Substitutions in a minibinder against a DUF3515 protein

Target, a DUF3515 domain-containing protein from Actinomadura craniellae: MLAGLPAGCGAGAVQVPDTSPDPAAARLCAGLRLPARVHGQERRDVEPESPRTAAWGTPAIALRCGVPRPPLLRPTSQLVTVNGVNWFPQPPGRPVTFTAVGRQAYVEVTVPPRYHPAGDVLVELGDAIKTTVPELPEGRI

Starting binder: DKEYEMLSFLLENFPGAKLKEYTIPRIRDEDGNIYKLRLRLFFETKKYKVTKSFIFKDKEEIDEFLKLLK

Computed backbone of the complex, before any changes:
């Protein structure tokens, strides 16, 4: 197999792995109304094309809707709630990946360090998630 | 103190966050016994509301942690 992925960064479509959610989660993900700009960055084409993924800027802020429950997520995990959206940050000390949890689909957002502080990104994408992806029953994540 | 350091790194991502309130709900095991305490901190900025939780074994640990926030 090839030693690296084909180079797509900055030259064309962003390589964002697709997701394979169950039909209910896929339907919710397809309903996301994602902004044309996030943190001032313009939306970019993604490969493979998917209604469940999106990217902005260079390096890319990336969103993947319908990812599996994060393997490291525990009932006692340290979450950050921003405007009613619960985020599971990874790695915990200096996170670059924030997964929305406690909803009927898991939505993974990757925020390259150049766009930190990441709060504005989480608010903007969280607003879209909050509108479309309902919460799980109280206490579930 | 790892909890304070984790909170500091988190708040770097939400500049201007000010602590507005906190709660200390109990975490119970399957038999209903108090297992741990959860400190929930509620922060606000001009733009958004941020909540962060930590788990402690008892109130004394929480009280020590809260002193570090002041």

The site centers on a target strand, L79 to V82, with its flanking loops and a helix beginning at A118. The binder pairs its fourth strand with that strand, while its first helix and the following loop lie against V80, V82 and P117 to G119. Residues numbered 75 and above are the target's, and lower numbers are the binder's.

All structures and binding outcomes here come from computer prediction, and none is measured. Each mutant is built on and compared with the template, the best design so far.

Is K52F expected to be affinity-enhancing or affinity-reducing?

Prediction: Strongly enhancing, and the mutant becomes the template. On the fourth strand, lysine lies against target L79 and V80, whereas phenylalanine concentrates on V80. An uncharged ring probably suits this nonpolar surface better. Elsewhere, L10 reaches F98, R38 hydrogen-bonds to the P75 backbone and S53 pairs with L79, while N13 stops leaning on A118 and the K47 salt bridge to D120 opens.

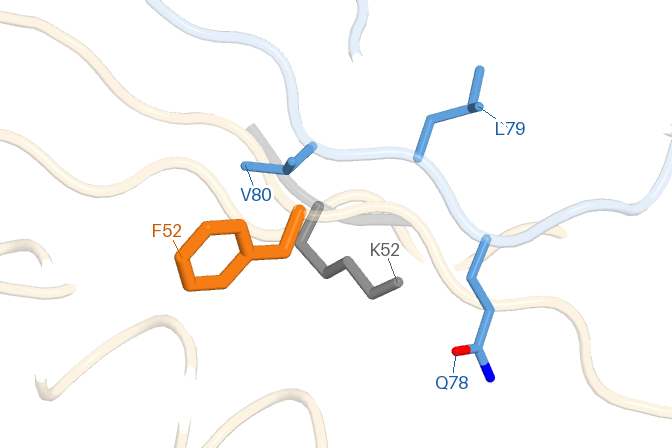
K52F beside target Q78, L79 and V80, with the old side chain gray, the new one orange and target residues blue. Only one of the repeated predictions is pictured each time, with dashes for its possible hydrogen bonds; the text follows the consensus of the predictions, so the two can differ.

Is M6L/R38L/F54W predicted to be tolerated without loss of affinity?

Prediction: No, affinity is lost. In the first helix, L6 keeps methionine's contact with target P89 but trades P92 for P95. On the third strand, L38 cannot make arginine's hydrogen bond to P75. On the fourth, W54 rests against Q78 as phenylalanine does. The missing bond may matter, but no substitution can be singled out.

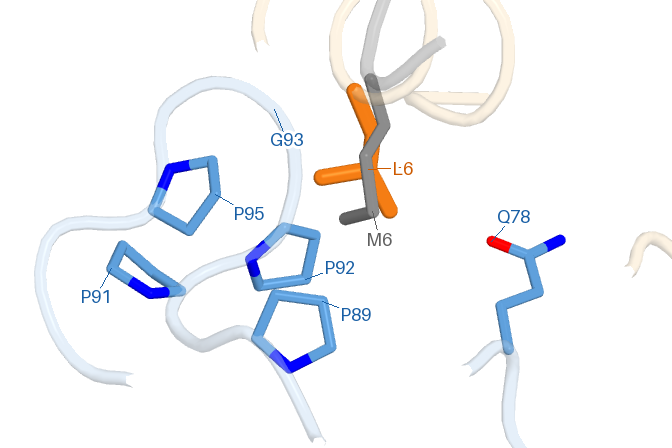
M6L with target Q78, P89, P91, P92, G93 and P95.

Would E3D be a gain or a loss for predicted binding to the target?

Prediction: A loss. Glutamate, early in the first helix, only grazes target Q78, while the shorter aspartate hydrogen-bonds to it. F14 picks up V80, but L10 loses F98. An exposed hydrogen bond competes with water and may be worth little.

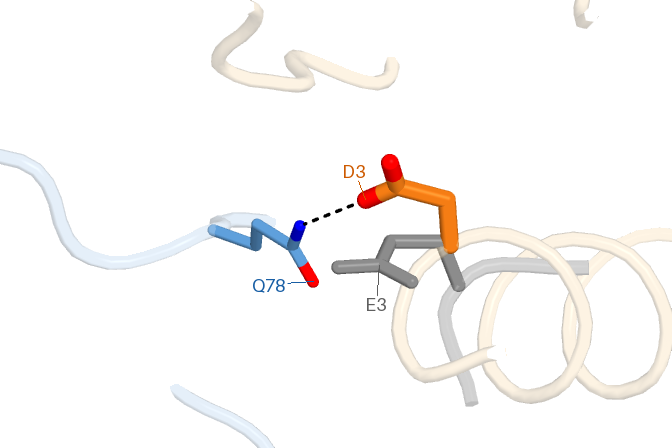
E3D next to target Q78.

Is E3A expected to raise or lower affinity?

Prediction: It is expected to lower it. Alanine gives up the faint contact with target Q78, and N13 settles against A118 again. The contacts do not explain why glutamate outperforms both replacements.

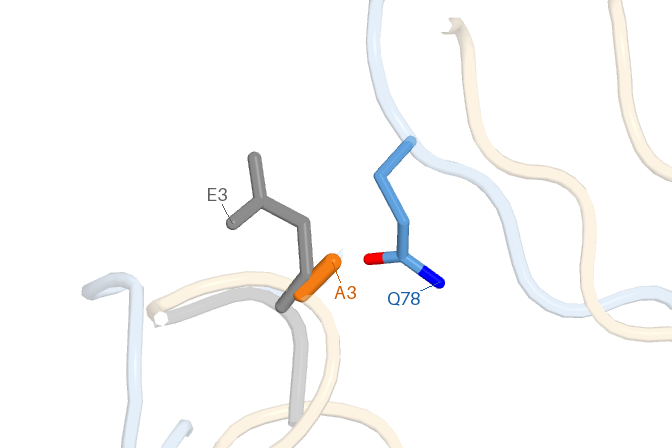
E3A next to target Q78.

Does modelled affinity survive L10V?

Prediction: No, it falls. From the first helix, leucine touches target V80 and F98, but valine reaches only V80. M6 also loses P92 and S53 unpairs from L79, although N13 against A118 and the K47 salt bridge return. Valine may be too short here, and its branching is less suited to a helix.

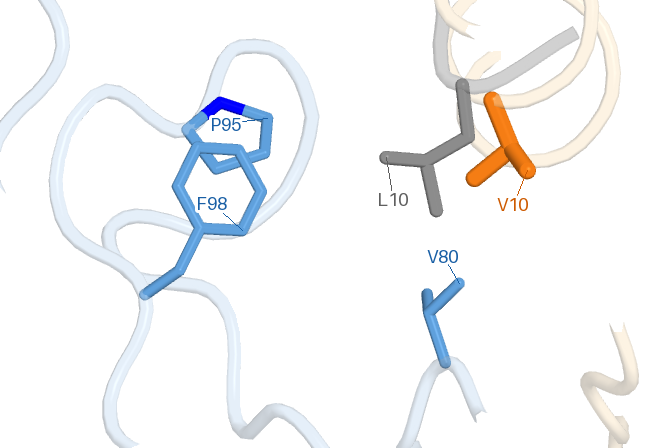
L10V with target V80, P95 and F98.

Would predicted binding gain or lose from T51Y?

Prediction: It loses. Tyrosine keeps the fourth strand's backbone hydrogen bonding to target T81 and adds side-chain contact with it. The K47 salt bridge forms, but L10 comes away from F98. The bulky ring may slightly alter how the binder sits.

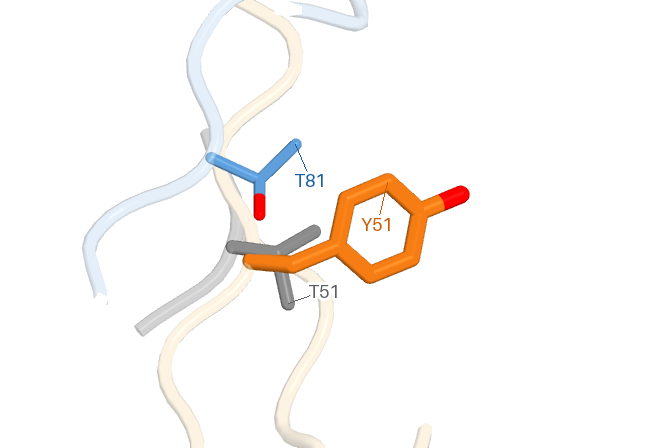
T51Y beside target T81.

Is N13L/K49Y/V50N expected to enhance or reduce affinity?

Prediction: To reduce it sharply. In the template, N13 in the first helix hydrogen-bonds to the backbone of target A118 and G119. On the fourth strand, K49 bonds through its backbone to N83, and V50 brushes V80, T81 and V82. The mutant cannot be placed reliably on the target, so its contacts are unknown. A polar asparagine near those valines is one possible cause.

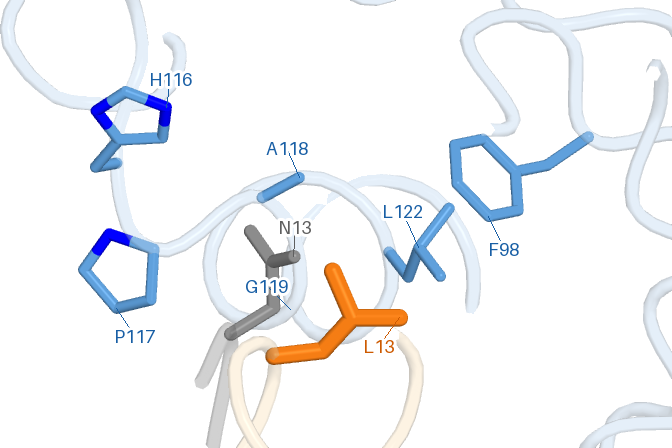
N13L with target F98, H116 to G119 and L122.

Is F14G/P15I tolerated with no drop in computed affinity?

Prediction: No, affinity drops. In the loop after the first helix, F14 covers target V82 and G119, and glycine leaves them bare. I15 keeps proline's contact with P117. N13 loses its bonds to A118 and G119, and M6 leaves P92, despite new helix contacts with Q78, G93 and R94. Removing both a ring and a rigid proline probably loosens the loop.

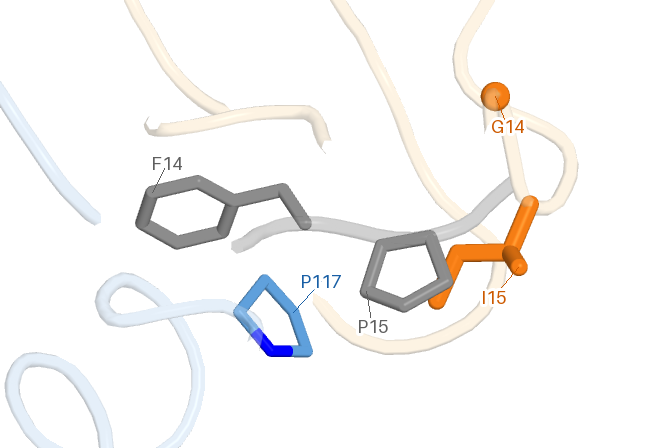
F14G/P15I near target P117, with the old binder laid onto the new pose.

Would M6L/F14M be a gain or a loss for modelled binding?

Prediction: A large loss. L6 again exchanges target P92 for P95, and M14 only skims V82, P117 and G119, where phenylalanine sits firmly on V82 and G119. The K47 salt bridge returns. A flexible chain seems a poor stand-in for the ring, though M6L may share the blame.

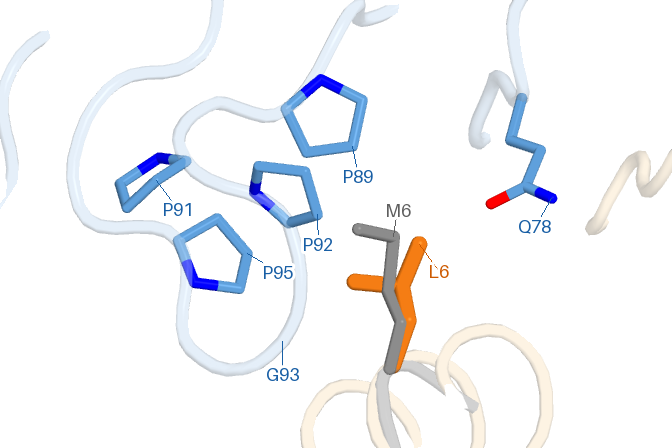
M6L among target Q78, P89, P91, P92, G93 and P95.

Is L10Q expected to be affinity-enhancing or affinity-reducing?

Prediction: Enhancing, and this is the new template. Leucine's contacts with target V80 and F98 give way to glutamine's hydrogen bonds to Q78 and the P92 backbone, plus contact with P95. Along the helix, F9 moves from P95 to G93, E12 forms a salt bridge with R94, N13 meets A118 and M6 leaves P89. A long side chain with a polar tip apparently suits the exposed backbone of this proline-rich loop.

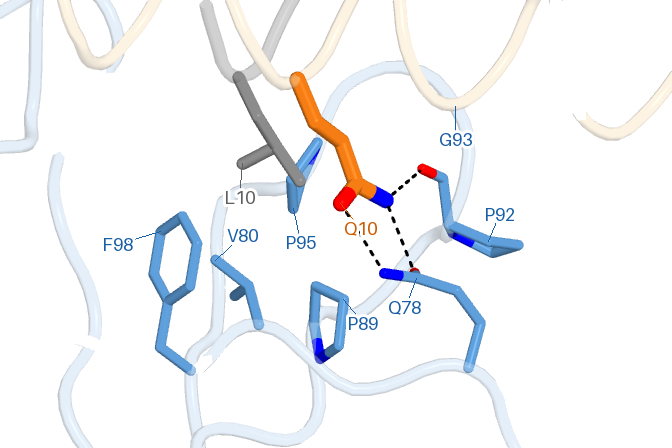
L10Q with target Q78, V80, P92, P95 and F98.

Is F14Y/Y48R predicted to leave affinity intact?

Prediction: No, much of it is lost. Y14 touches target V80, V82 and G119 just as phenylalanine does. On the fourth strand, R48 keeps tyrosine's contact with V123, loses G119 and forms a salt bridge with D120. Its neighbor K49 stops hydrogen-bonding to N83. Fraying at this end of the strand pairing, or a hydroxyl in a nonpolar patch, could be responsible.

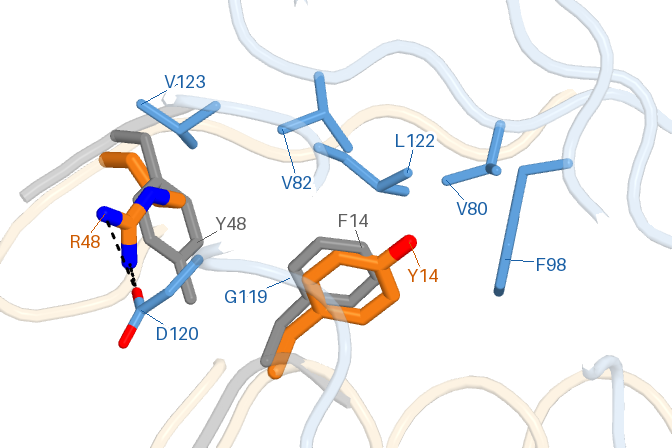
F14Y/Y48R with target V80, V82, G119, D120 and V123.

Would I55L help or hurt predicted binding?

Prediction: Neither, and the template stays. Both side chains lie against target T76 from the fourth strand, so the exact branching seems unimportant.

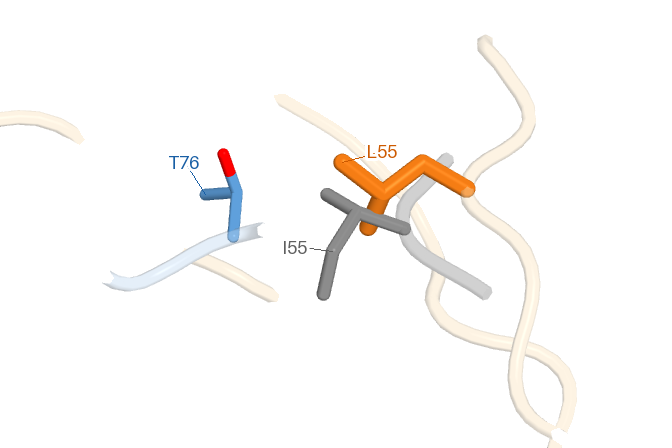
I55L beside target T76.

Is E12R/T51D/S53F expected to strengthen or weaken binding?

Prediction: To weaken it. In the first helix, R12 replaces the salt bridge to target R94 with a close approach of positive charges. On the fourth strand, D51 stays paired with T81 and adds side-chain contact, and F53 lies on L79, which serine hardly reaches. The hydrogen bonds from Q10 to Q78 and from N13 to H116 disappear. Repulsion is a plausible cause, though it is not tested alone.

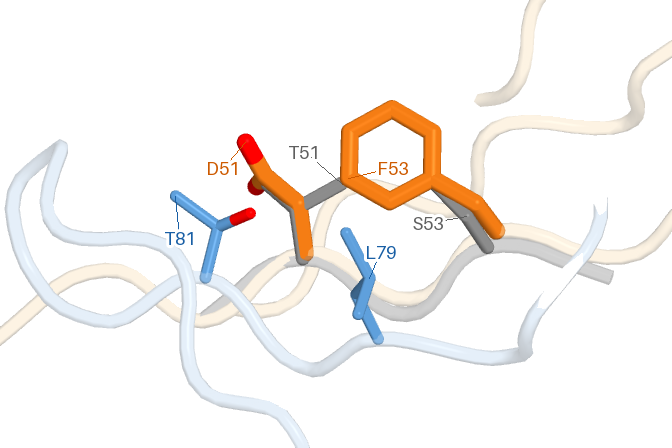
T51D/S53F against target L79 and T81.

Is M6I/T51I tolerated without loss of predicted affinity?

Prediction: Yes, and affinity even improves, so both substitutions enter the template. In the helix, I6 keeps methionine's contact with target P92 but not with Q78. I51 retains the backbone pairing with T81 and rests its side chain there. Tyrosine and aspartate also touch T81, so contact alone is not enough. Isoleucine's compact, strand-favoring shape may help, but so may the change at position 6.

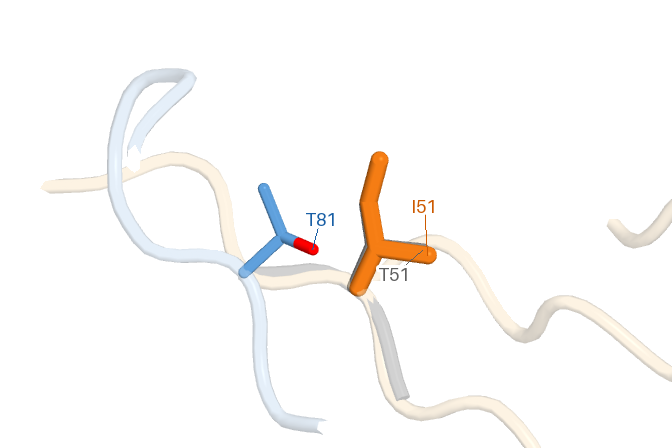
T51I beside target T81.

Would F9L/N13D be a gain or a loss for computed binding?

Prediction: Neither one, so the template is unchanged. In the first helix, L9 lies against target G93 and R94 as phenylalanine does. D13 keeps asparagine's interactions with A118 and G119 but drops the hydrogen bond to H116. Neither the ring nor that bond looks essential.

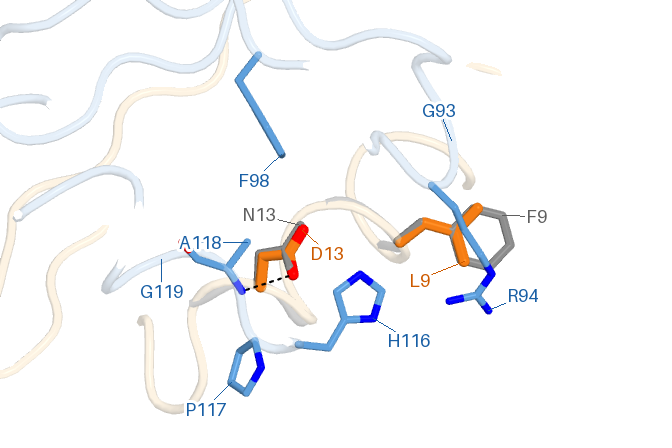
F9L/N13D with target G93, R94 and H116 to G119.

Is N13L alone expected to enhance or reduce affinity?

Prediction: Expected to do neither, and it is not adopted here. Leucine gives up target H116 and A118, keeps the backbone bond to G119 and reaches F98. Nonpolar contact seems to offset the lost hydrogen bonds. This points toward K49Y or V50N in the earlier N13L/K49Y/V50N result, although the template has since changed.

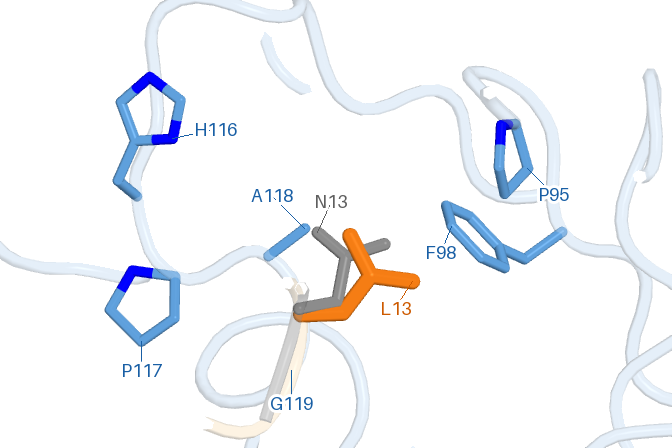
N13L with target P95, F98 and H116 to G119.

Does predicted affinity hold up under F9N/N13L/S53I?

Prediction: Yes, it even rises, and this mutant takes over as template. N9 swaps phenylalanine's contact with target G93 and R94 for a hydrogen bond to the G93 backbone. L13 again trades H116 and A118 for F98. I53 keeps serine's backbone pairing with L79 and adds nonpolar contact there. I6 gains Q78, while R38 releases P75. Since N13L alone is neutral, the benefit probably involves F9N, S53I or the combination.

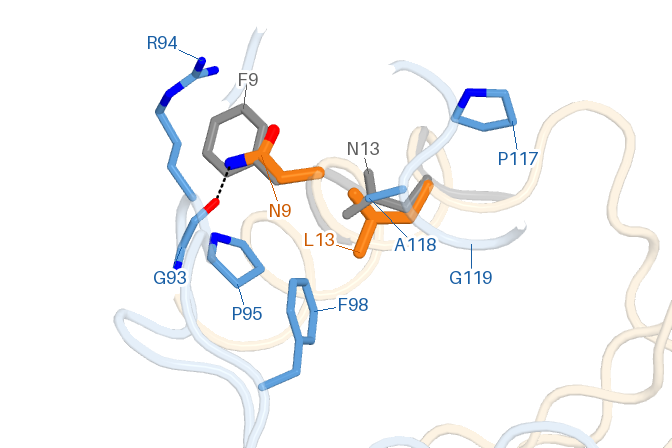
F9N/N13L with target G93, R94, P95, F98 and P117 to G119.

Would modelled binding gain or lose from E12S/K49R?

Prediction: Neither, and the template is retained. In the helix, E12 by now only brushes target H116 and P117, so serine has little to give up. R49 bonds to N83 through its backbone as lysine does, which likely explains why this similar side chain is accepted.

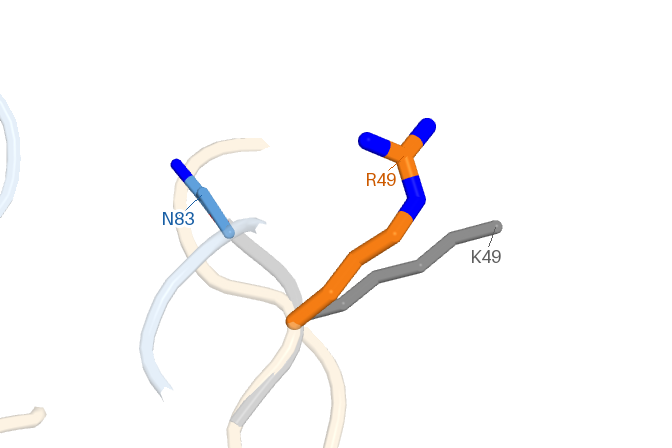
K49R beside target N83.

Is Q10F/F14E/P15E expected to be affinity-enhancing or affinity-reducing?

Prediction: Strongly reducing. The loop glutamates abandon target V80, V82, G119 and P117, and the binder shifts. F10 leaves glutamine's partners Q78, P92 and P95 for V80, V82, F98, G119 and L122, largely the patch that F14 vacates. N9 loses G93, L13 loses F98 and I6 loses Q78, while the start of the helix finds other contacts. Charges probably suit this nonpolar patch poorly, and the relocated ring does not appear to compensate.

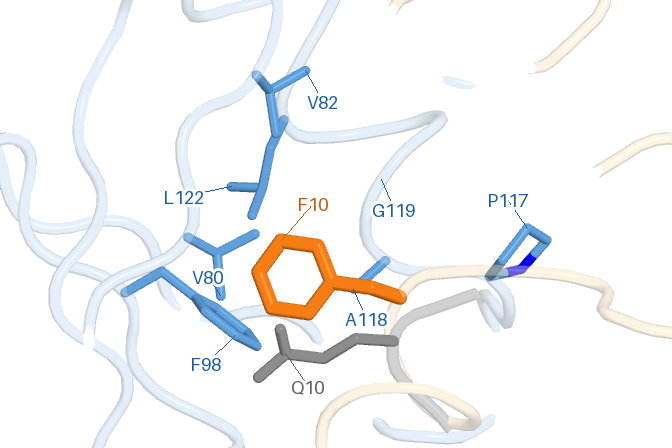
Q10F with target V80, V82, F98, G119 and L122, with the old binder laid onto the new pose.

The best design overall carries M6I/F9N/L10Q/N13L/T51I/K52F/S53I. It is predicted to bind far better than the starting binder, with a confidently modelled interface.

Final binder: DKEYEILSNQLELFPGAKLKEYTIPRIRDEDGNIYKLRLRLFFETKKYKVIFIFIFKDKEEIDEFLKLLK

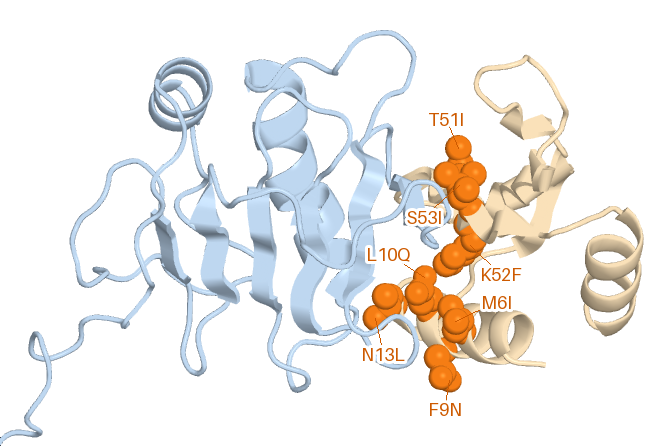
The whole final complex, with the target pale blue, the binder pale orange and side chains that differ from the start as orange spheres.

What does this target want from a binder? The predictions favor a strand whose backbone pairs with target L79, T81 and N83 through positions 53, 51 and 49. Phenylalanine at 52, over V80, gives the largest predicted gain. Isoleucines at 51 and 53 also appear suitable, though each arrives with other substitutions. Y48 on V123, F54 on Q78 and isoleucine or leucine at 55 on T76 complete the strand, with K47 beside D120.

From the helix and loop, the predictions favor glutamine at 10 for Q78 and the P92 backbone, supported in the best design by I6 on P92 and N9 bonding to G93. Position 13 accepts polar or nonpolar side chains. F14 over V80, V82 and G119 looks worth keeping, with P15 on P117: every mutant that replaces F14 fares worse, although none changes it alone.

The predictions disfavor aspartate or alanine at 3, valine at 10 and tyrosine at 51. Less certainly, they warn against leucine at 6, a positive charge facing R94, acidic residues at 14 and 15, and changes that unsettle the pairing near N83. An added hydrogen bond or salt bridge does not by itself promise better predicted binding.